# Mutational analysis of a helical minibinder against the UPF0237 protein SAMN02745163_00613

## The target and the starting design

The target is the UPF0237 protein SAMN02745163_00613 from *Clostridium*, and the binder is a 92-residue helical minibinder. Every structure and every effect on binding described here is computed, the latter from a structure prediction model's own assessment of the interface; nothing has been measured.

Target sequence: MKAVVTVIGKDRVGIIYDVSKILAESDINIINISQTIMDGYFTMIMITEIDNSTKNISEIKDIFDKFSKNSNLDVKVQHEDIFNSMHKI

Starting design: SLAEYLVIAENFLESIAKRTKDARLVRKLEAIVEDLANGKEMSEGEFERRVQDALRRARKDPNPEVRELARALAAQLRVTRREVEAARRAAQ

Predicted structure:
Amino acid sequence: MKAVVTVIGKDRVGIIYDVSKILAESDINIINISQTIMDGYFTMIMITEIDNSTKNISEIKDIFDKFSKNSNLDVKVQHEDIFNSMHKI
Amino acid sequence: SLAEYLVIAENFLESIAKRTKDARLVRKLEAIVEDLANGKEMSEGEFERRVQDALRRARKDPNPEVRELARALAAQLRVTRREVEAARRAAQ
């Protein structure tokens, strides 16, 4: 099962490290990263594999929600099925 | 990709909605996000028109964070359009 992790926020040192640390601590593999900085805002999409994770997608969402509140970043975790829904546009 | 663009756009729209006190702006943003989530058919042009309309309002918001988010999403939209156009041209 794959999860899509999106990150937006003001660019600063350590964003990728902070997000990747949470993923590594949860035994989540990163399959693909796409990252851009636009007008001082950091944007990143990570495609992850969570099959071997110690946590389910709901627990992962909760961890990143708490991280978002503490870091001035907006992090969302969505199931890969979100891409299928977006193709309708 | 278009799917990646839509996911990023949704994240920005929700971030603006969380920070603004402008109820009309919130309603515009939530309507767009809800239509995306429900898989409503919407042309690419209609989606961009609705987003740009909301961003015109957001860039005048009293909250500087809302204004900054609006400018960043507008910049992302321009890059995404150029990437899609370049990919279309390369496939010819």

In the predicted complex, helix 1 of the binder supplies most of the contacts. Its Val7, Ile8 and Phe12 lie on target strand residues such as Thr6, Ile8, Tyr41, Thr43 and Ile45, while Ala3, Leu6 and Val7 reach the target's helical residues Ile82, Phe83 and Met86. Binder residues Glu14, Ser15, Lys18 and Arg19 face a polar patch formed by target Asp74 and Lys76. Helix 4 adds a second contact surface: Glu68 pairs with target Lys10, and Leu69, Ala72, Ala75 and Val79 cover target Tyr41 and Met38. Leu36, on helix 2, touches target Met86 and Ile89.

Each variant below is built on the best design so far, called the parent, and compared with it.

## Lys21 to aspartate and Ala23 to arginine

If aspartate in place of Lys21 and arginine in place of Ala23 are tested together, the variant is predicted to come out level with the parent. Lys21 lies in a loop and Ala23 on helix 2, and neither the old nor the new side chains hold a steady contact with the target. Changes of charge this far from the interface probably have little to act on. The parent is unchanged.

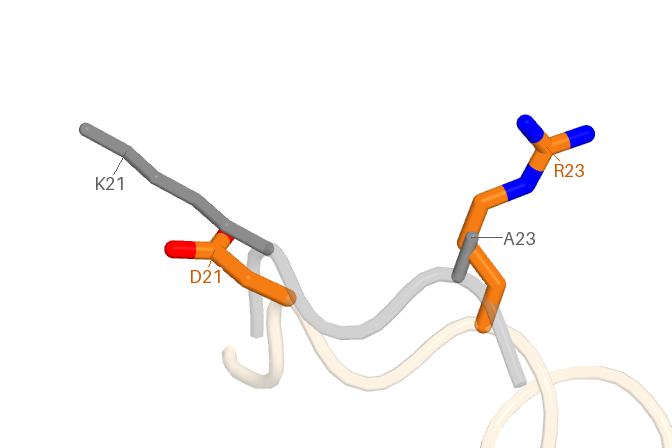
Close-up of aspartate at 21 and arginine at 23, with old side chains gray, new ones orange and target residues blue; no target residue is close enough to be drawn. In every panel, a dashed line is a polar contact in that particular model; the discussion ignores those that don't recur across predictions.

## Leu6 to isoleucine and Glu68 to aspartate

What isoleucine in place of Leu6 and aspartate in place of Glu68 produce, where the target is concerned, is predicted to be unaltered binding. On helix 1, Ile6 keeps the contacts of Leu6 with target Met86 and Ile89. On helix 4, Asp68 retains both the salt bridge to target Lys10 and the contact with target Tyr41. Each mutation preserves the character of the side chain, which probably accounts for the result. The parent stays as it was.

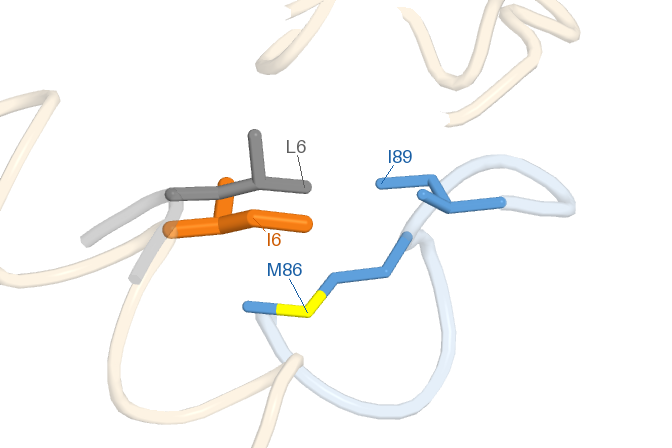
Close-up of isoleucine in place of Leu6, with target Met86 and Ile89.

## Arg71 to lysine and Val79 to leucine

Following lysine in place of Arg71 and leucine in place of Val79, the target is predicted to be bound as well as by the parent. Both positions are on helix 4. Residue 71 only grazes target Asp39, before and after, and Leu79 covers target Met38 just as Val79 does. One hydrophobic side chain replaces another and one positive charge replaces another, so little is likely to change. The parent is retained.

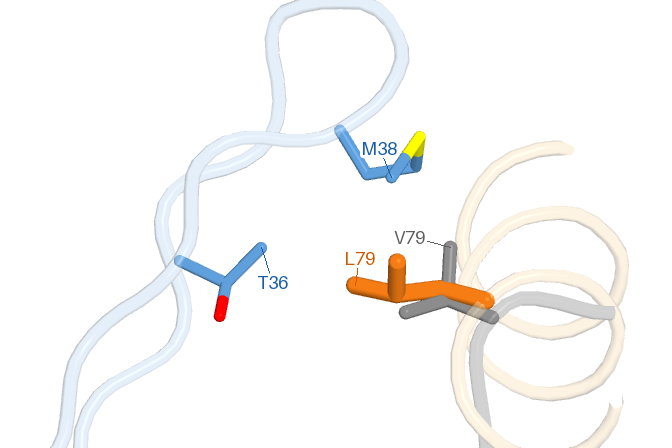
Close-up of leucine in place of Val79, with target Thr36 and Met38.

## Phe12 to arginine and Lys18 to histidine

The variant with arginine in place of Phe12 and histidine in place of Lys18 behaves, in the model, as a severely compromised binder. In the parent, Phe12 sits mid-helix 1 against target Ile8, Tyr41 and Thr43, and Lys18 forms a salt bridge with target Asp74. In the variant the model no longer places the binder with confidence, so no new contacts can be read. Putting a charge where an aromatic ring was buried is a plausible cause, but the loss of Lys18 may contribute. Neither mutation is carried forward.

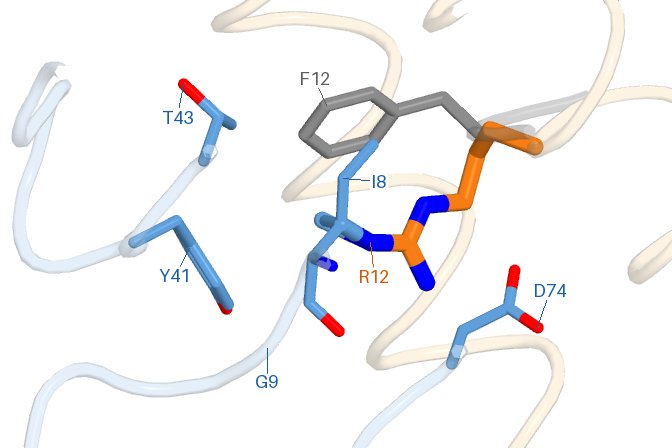
Close-up of arginine in place of Phe12, with target Ile8, Gly9, Tyr41, Thr43 and Asp74.

## Glu10 to tyrosine and Asn11 to threonine

With tyrosine in place of Glu10 and asparagine 11 exchanged for threonine, this binder is predicted to hold the target just as the parent does. Glu10, on helix 1, only grazes target Gln78 and Met86, whereas Tyr10 lies against target Lys76 and Met86. Asn11 hydrogen-bonds to target Thr6 and touches target Ile8; Thr11 contacts both without the hydrogen bond. The added contact at 10 and the lost hydrogen bond at 11 may offset each other. The parent is unchanged.

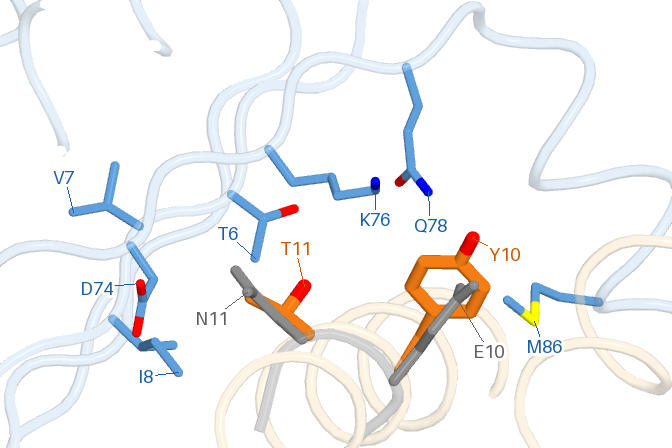
Close-up of threonine in place of Asn11 and tyrosine in place of Glu10, with target Thr6, Val7, Ile8, Asp74, Lys76, Gln78 and Met86.

## Gly39 to lysine and Ala72 to valine

If lysine in place of Gly39 and valine in place of Ala72 are tested, the variant is expected to come out level with the parent. Lys39, in a loop, gains a fuller contact with target Ser85, and Val72, on helix 4, still rests on target Tyr41. Binder residues Leu6 and Leu36 meanwhile lose touch with target Ile89. Residue 72 evidently has room for a slightly larger hydrophobic side chain, at least in the model. The parent is retained.

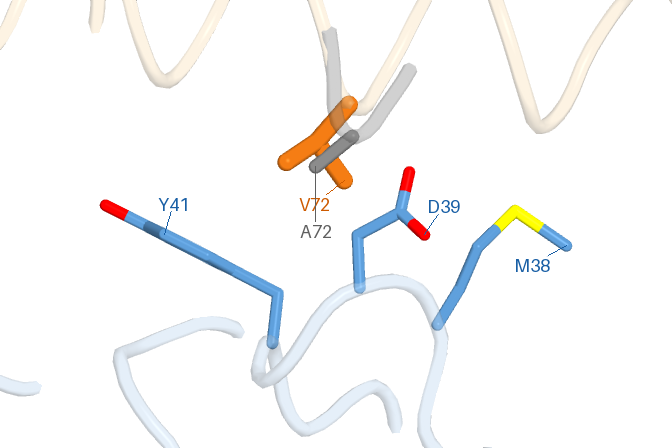
Close-up of valine in place of Ala72, with target Met38, Asp39 and Tyr41.

## Ser15 to isoleucine and Ala37 to lysine

What isoleucine in place of Ser15 and lysine in place of Ala37 produce, where the target is concerned, is predicted to be tighter binding. Ser15, on helix 1, hydrogen-bonds to target Asp74; Ile15 instead lies against target Ile8 and Asp74. On helix 2, Ala37 has no steady contact, while Lys37 makes a backbone hydrogen bond to target Ser85 but sits near the like charge of target Lys76. The extra hydrophobic contact with Ile8 is a likely source of the gain, although this variant does not separate the two mutations. Both are carried forward, and the variant becomes the parent.

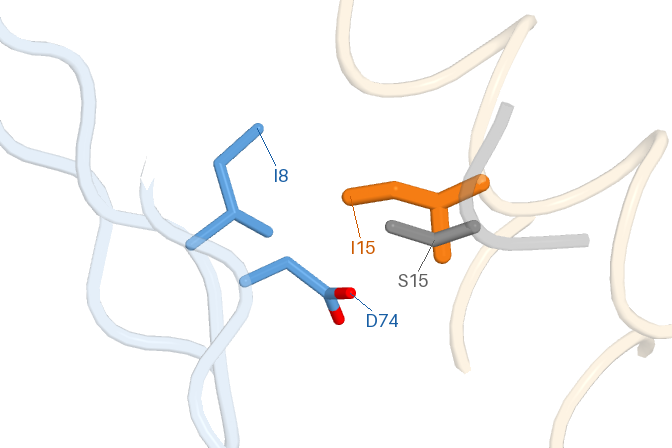
Close-up of isoleucine in place of Ser15, with target Ile8 and Asp74.

## Asn11 to valine and Arg81 to tyrosine

Following valine in place of Asn11 and tyrosine in place of Arg81, the target is predicted to be bound better than by the parent. In that parent, Asn11 hydrogen-bonds to target Thr6 and Lys76. Val11 gives up both hydrogen bonds and lies against Thr6, Ile8 and Lys76 of the target. Residue 81, on helix 4, has no steady target contact before or after. Hydrophobic contact with Ile8 may outweigh the lost polar contacts, but a contribution from Tyr81 cannot be excluded. Both mutations enter the new parent.

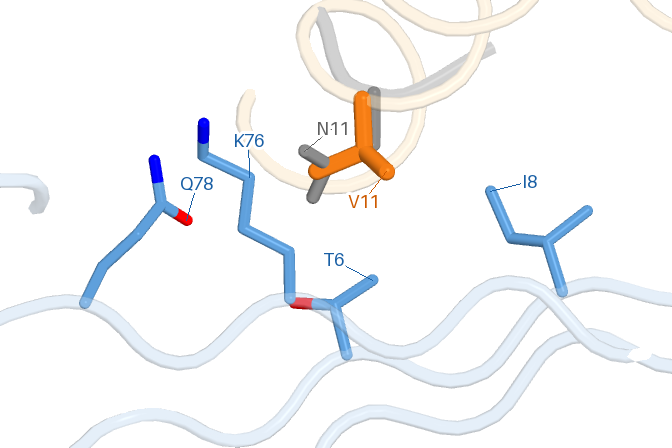
Close-up of valine in place of Asn11, with target Thr6, Ile8, Lys76 and Gln78.

## Tyr5 to alanine and Ala87 to lysine

The variant with alanine in place of Tyr5 and lysine in place of Ala87 behaves, in the model, as a greatly improved binder. The direct contacts hardly explain this. Tyr5, on helix 1, only grazes target Met38, and Ala5 has no steady contact; Lys87, on helix 4, merely brushes target Ile89. Elsewhere, binder Arg71 gains a salt bridge with target Asp39 and Val79 regains its contact with target Met38, while a few contacts of Glu4, Leu6 and Glu10 are lost. Which mutation matters more remains open. Both are carried forward into the new parent.

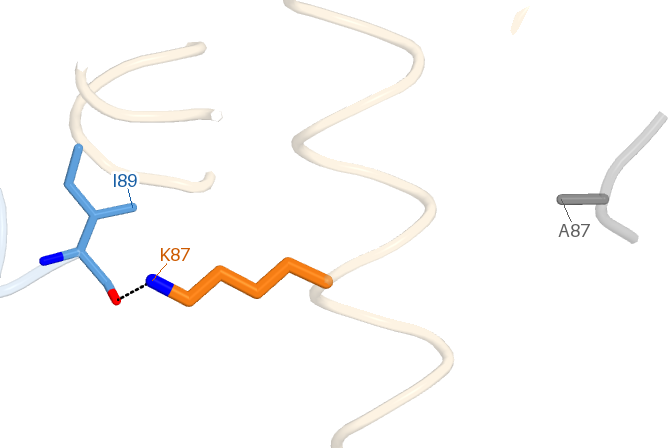
Close-up of lysine in place of Ala87, with the old binder laid onto the new pose and target Ile89 shown.

## Leu6 to aspartate and Glu10 to leucine

With aspartate in place of Leu6 and leucine in place of Glu10, this binder is predicted to hold the target far more loosely than the parent does. Asp6 still touches target Met86, and Leu10 grazes target Gln78, Ile82 and Met86. A negative charge against hydrophobic Met86 is the likelier fault, since position 10 accepts tyrosine without predicted loss in an earlier variant. The parent is unchanged.

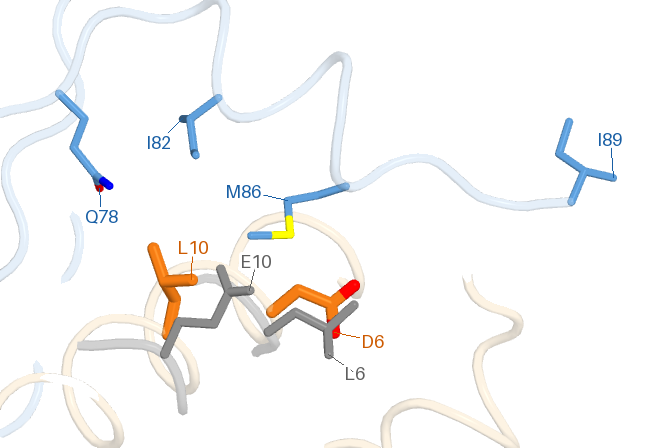
Close-up of aspartate in place of Leu6 and leucine in place of Glu10, with target Gln78, Ile82, Met86 and Ile89.

## Arg19 to tyrosine and Gln76 to serine

If tyrosine in place of Arg19 and serine in place of Gln76 are tested, the variant is predicted to come out behind the parent. Arg19, near the end of helix 1, forms a salt bridge with target Asp74, and Tyr19 has no steady target contact. Ser76, on helix 4, still touches target Met38 as Gln76 does. The lost charge pairing is the plainer explanation, though the shorter side chain at 76 may also count. The parent is retained.

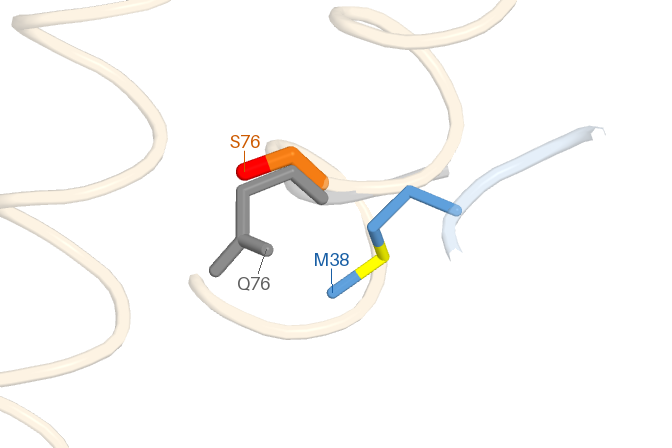
Close-up of serine in place of Gln76, with target Met38.

## Ile15 to valine and Arg19 to lysine

What valine in place of Ile15 and lysine in place of Arg19 produce, where the target is concerned, is predicted to be weaker binding. Val15 keeps the contacts with target Ile8 and Asp74 but is smaller. Lys19 keeps the positive charge yet only grazes Asp74, where Arg19 forms a salt bridge. Either the weakened charge pairing or the reduced hydrophobic bulk could be responsible. Neither mutation is kept.

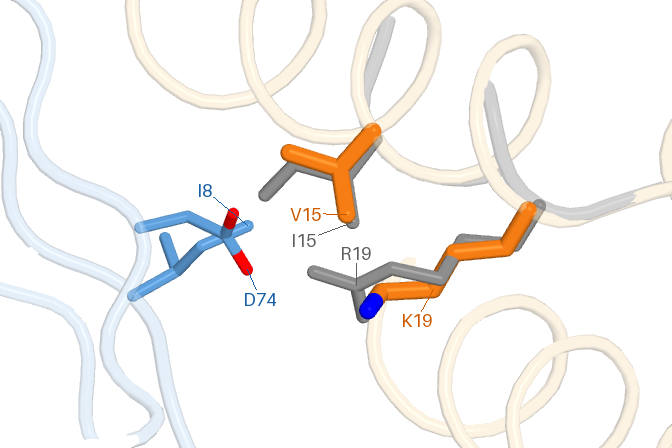
Close-up of valine in place of Ile15 and lysine in place of Arg19, with target Ile8 and Asp74.

## Glu68 to arginine and Lys87 to arginine

Following arginine in place of Glu68 and arginine in place of Lys87, the target is predicted to be bound worse than by the parent. Arg68 still covers target Tyr41, but the salt bridge between Glu68 and target Lys10 is gone, and a positive charge now faces another. That is a probable cause; Arg87 also loses the slight contact of Lys87 with target Ile89. The parent stays as it was.

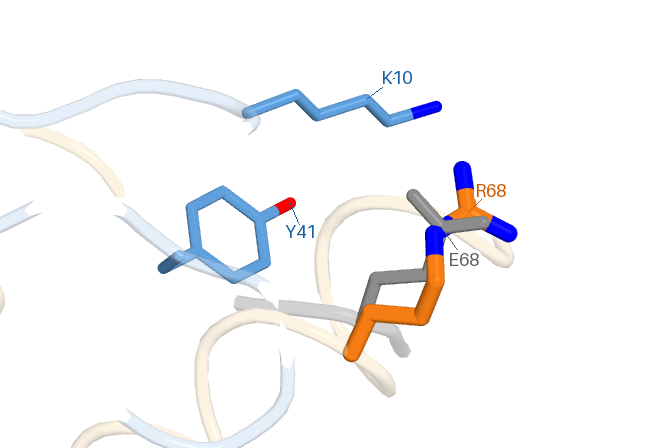
Close-up of arginine in place of Glu68, with target Lys10 and Tyr41.

## Glu10 to isoleucine and Glu68 to threonine

The variant with isoleucine in place of Glu10 and threonine in place of Glu68 behaves, in the model, as a binder equivalent to the parent. Ile10 makes a fuller contact with target Met86. Thr68 loses the salt bridge to target Lys10 but hydrogen-bonds to target Tyr41 and still rests on it. A neutral residue at 68 avoids repelling Lys10, which may be why the loss is tolerated, perhaps with help from Ile10. The parent is unchanged.

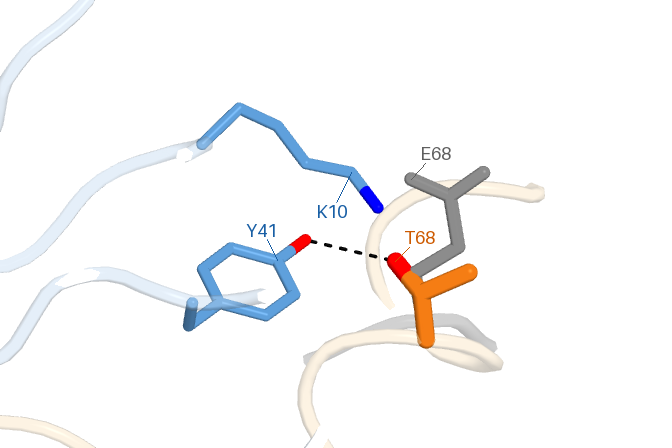
Close-up of threonine in place of Glu68, with target Lys10 and Tyr41.

## Phe12 to glutamine and Glu68 to aspartate

With glutamine in place of Phe12 and aspartate in place of Glu68, this binder is predicted to hold the target far more loosely than the parent does. Gln12 keeps only target Ile8 and loses Tyr41 and Thr43. Asp68 still touches Tyr41 but no longer pairs with Lys10. Aspartate at 68 is tolerated in an earlier variant, so the loss of the aromatic ring at 12 is the likelier cause. The parent is retained.

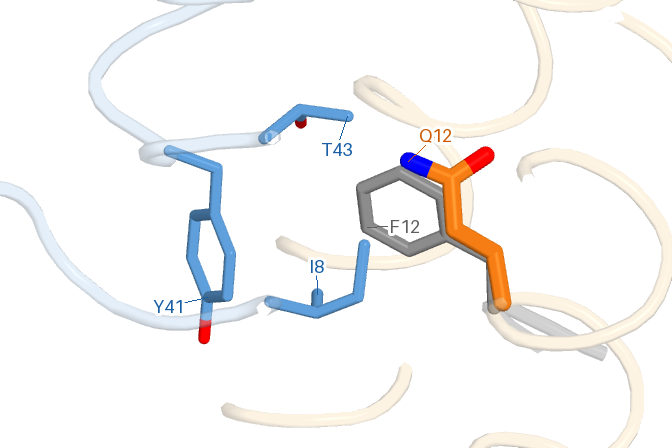
Close-up of glutamine in place of Phe12, with target Ile8, Tyr41 and Thr43.

## Leu6 to phenylalanine and Ala72 to serine

If phenylalanine in place of Leu6 and serine in place of Ala72 are tested, the variant is expected to come out behind the parent. Phe6 has no steady contact with the target, whereas Leu6 lies against Met86. Ser72 keeps target Tyr41 and adds side-chain hydrogen bonds to the backbone of target Met38 and Asp39. The larger ring at 6 probably fits less well, and the new hydrogen bonds do not make up the difference. Neither mutation is carried forward.

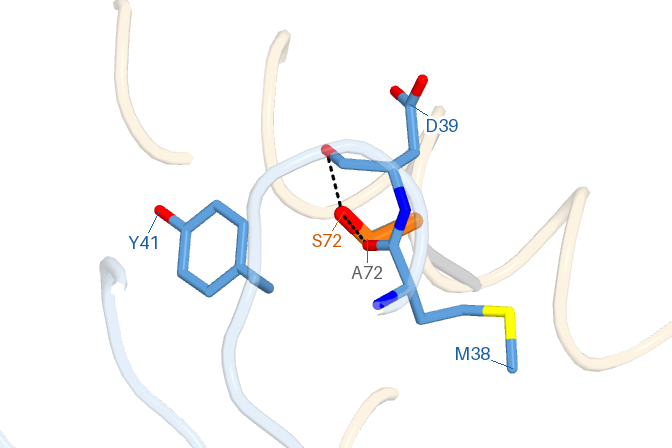
Close-up of serine in place of Ala72, with target Met38, Asp39 and Tyr41.

## Leu2 to phenylalanine and Arg19 to threonine

What phenylalanine in place of Leu2 and threonine in place of Arg19 produce, where the target is concerned, is predicted to be weaker binding. Phe2, at the start of helix 1, gains contacts with target Met86 and Ile89, where Leu2 only grazes Ile89. Thr19, however, has no steady contact, and the salt bridge to target Asp74 disappears. That loss is the likelier cause, although several contacts elsewhere, including that of Glu68 with Tyr41, also go. The parent is unchanged.

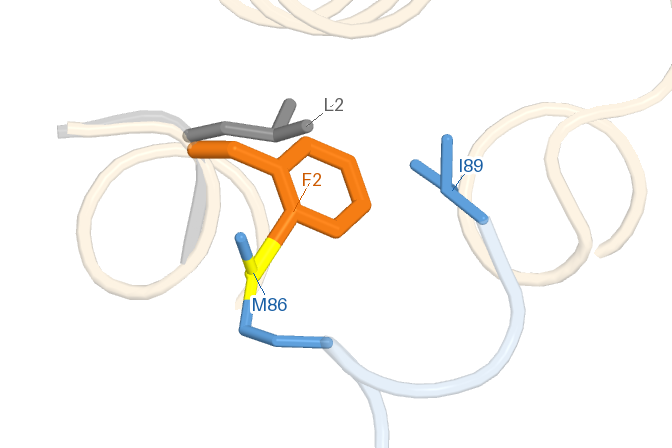
Close-up of phenylalanine in place of Leu2, with target Met86 and Ile89.

## Glu14 to aspartate and Lys37 to alanine

Following aspartate in place of Glu14 and alanine in place of Lys37, the target is predicted to be bound as well as by the parent. Asp14, on helix 1, preserves the salt bridge to target Lys76 with less contact along the side chain. Lys37 has no steady contact in this parent, and Ala37 only grazes target Ile89. Retaining the negative charge at 14 probably suffices. The parent stands.

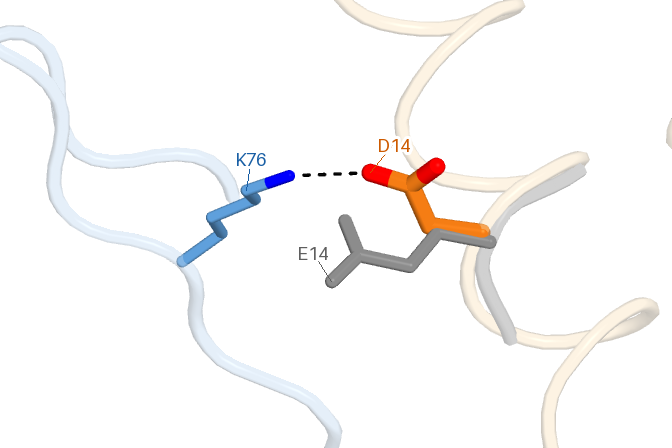
Close-up of aspartate in place of Glu14, with target Lys76.

## The final design

The best design is therefore the parent that carries Ala5, Val11, Ile15, Lys37, Tyr81 and Lys87. It is predicted to bind far better than the starting design, and the model places its interface with confidence.

Final design: SLAEALVIAEVFLEIIAKRTKDARLVRKLEAIVEDLKNGKEMSEGEFERRVQDALRRARKDPNPEVRELARALAAQLRVTYREVEAKRRAAQ

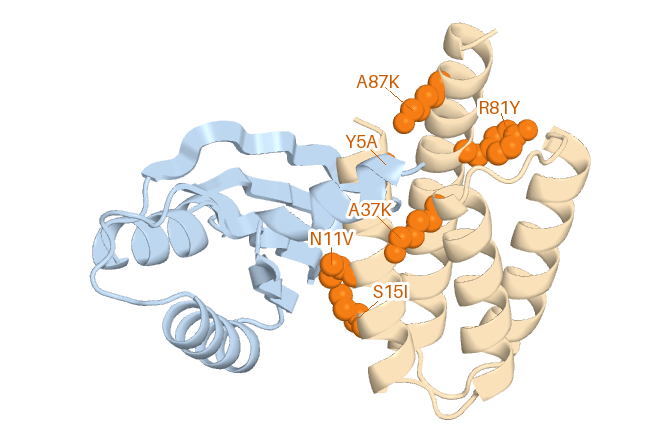
The whole final complex, with the target pale blue, the binder pale orange and the side chains that differ from the start shown as orange spheres.

## What this target wants from a binder

The predictions favor a hydrophobic stripe along helix 1, bordered by matched charges. Position 12 carries much of the interface and appears to need phenylalanine against target Ile8, Tyr41 and Thr43: both polar replacements accompany large predicted losses, though each comes with a second mutation. Position 6 accepts leucine or isoleucine near Met86; aspartate and phenylalanine both appear in weaker variants. Valine at 11 and isoleucine at 15 extend the contact with Ile8, and each arrives in an improved pair.

Around this stripe, charge should complement the target. Arginine at 19 suits Asp74, and all three replacements, lysine included, occur in weaker variants, always alongside another change. An acidic residue at 14 suits Lys76. At 68, glutamate, aspartate or threonine seems acceptable near Lys10, while arginine is best avoided. On helix 4, small or medium hydrophobic residues at 72 and 79 suit Tyr41 and Met38.

Position 10 is permissive, and the benefit of Lys37 is doubtful, since alanine does as well there in the final background. The large gain that comes with Ala5 and Lys87 is not explained by their contacts, and is better treated as an open question than as a rule.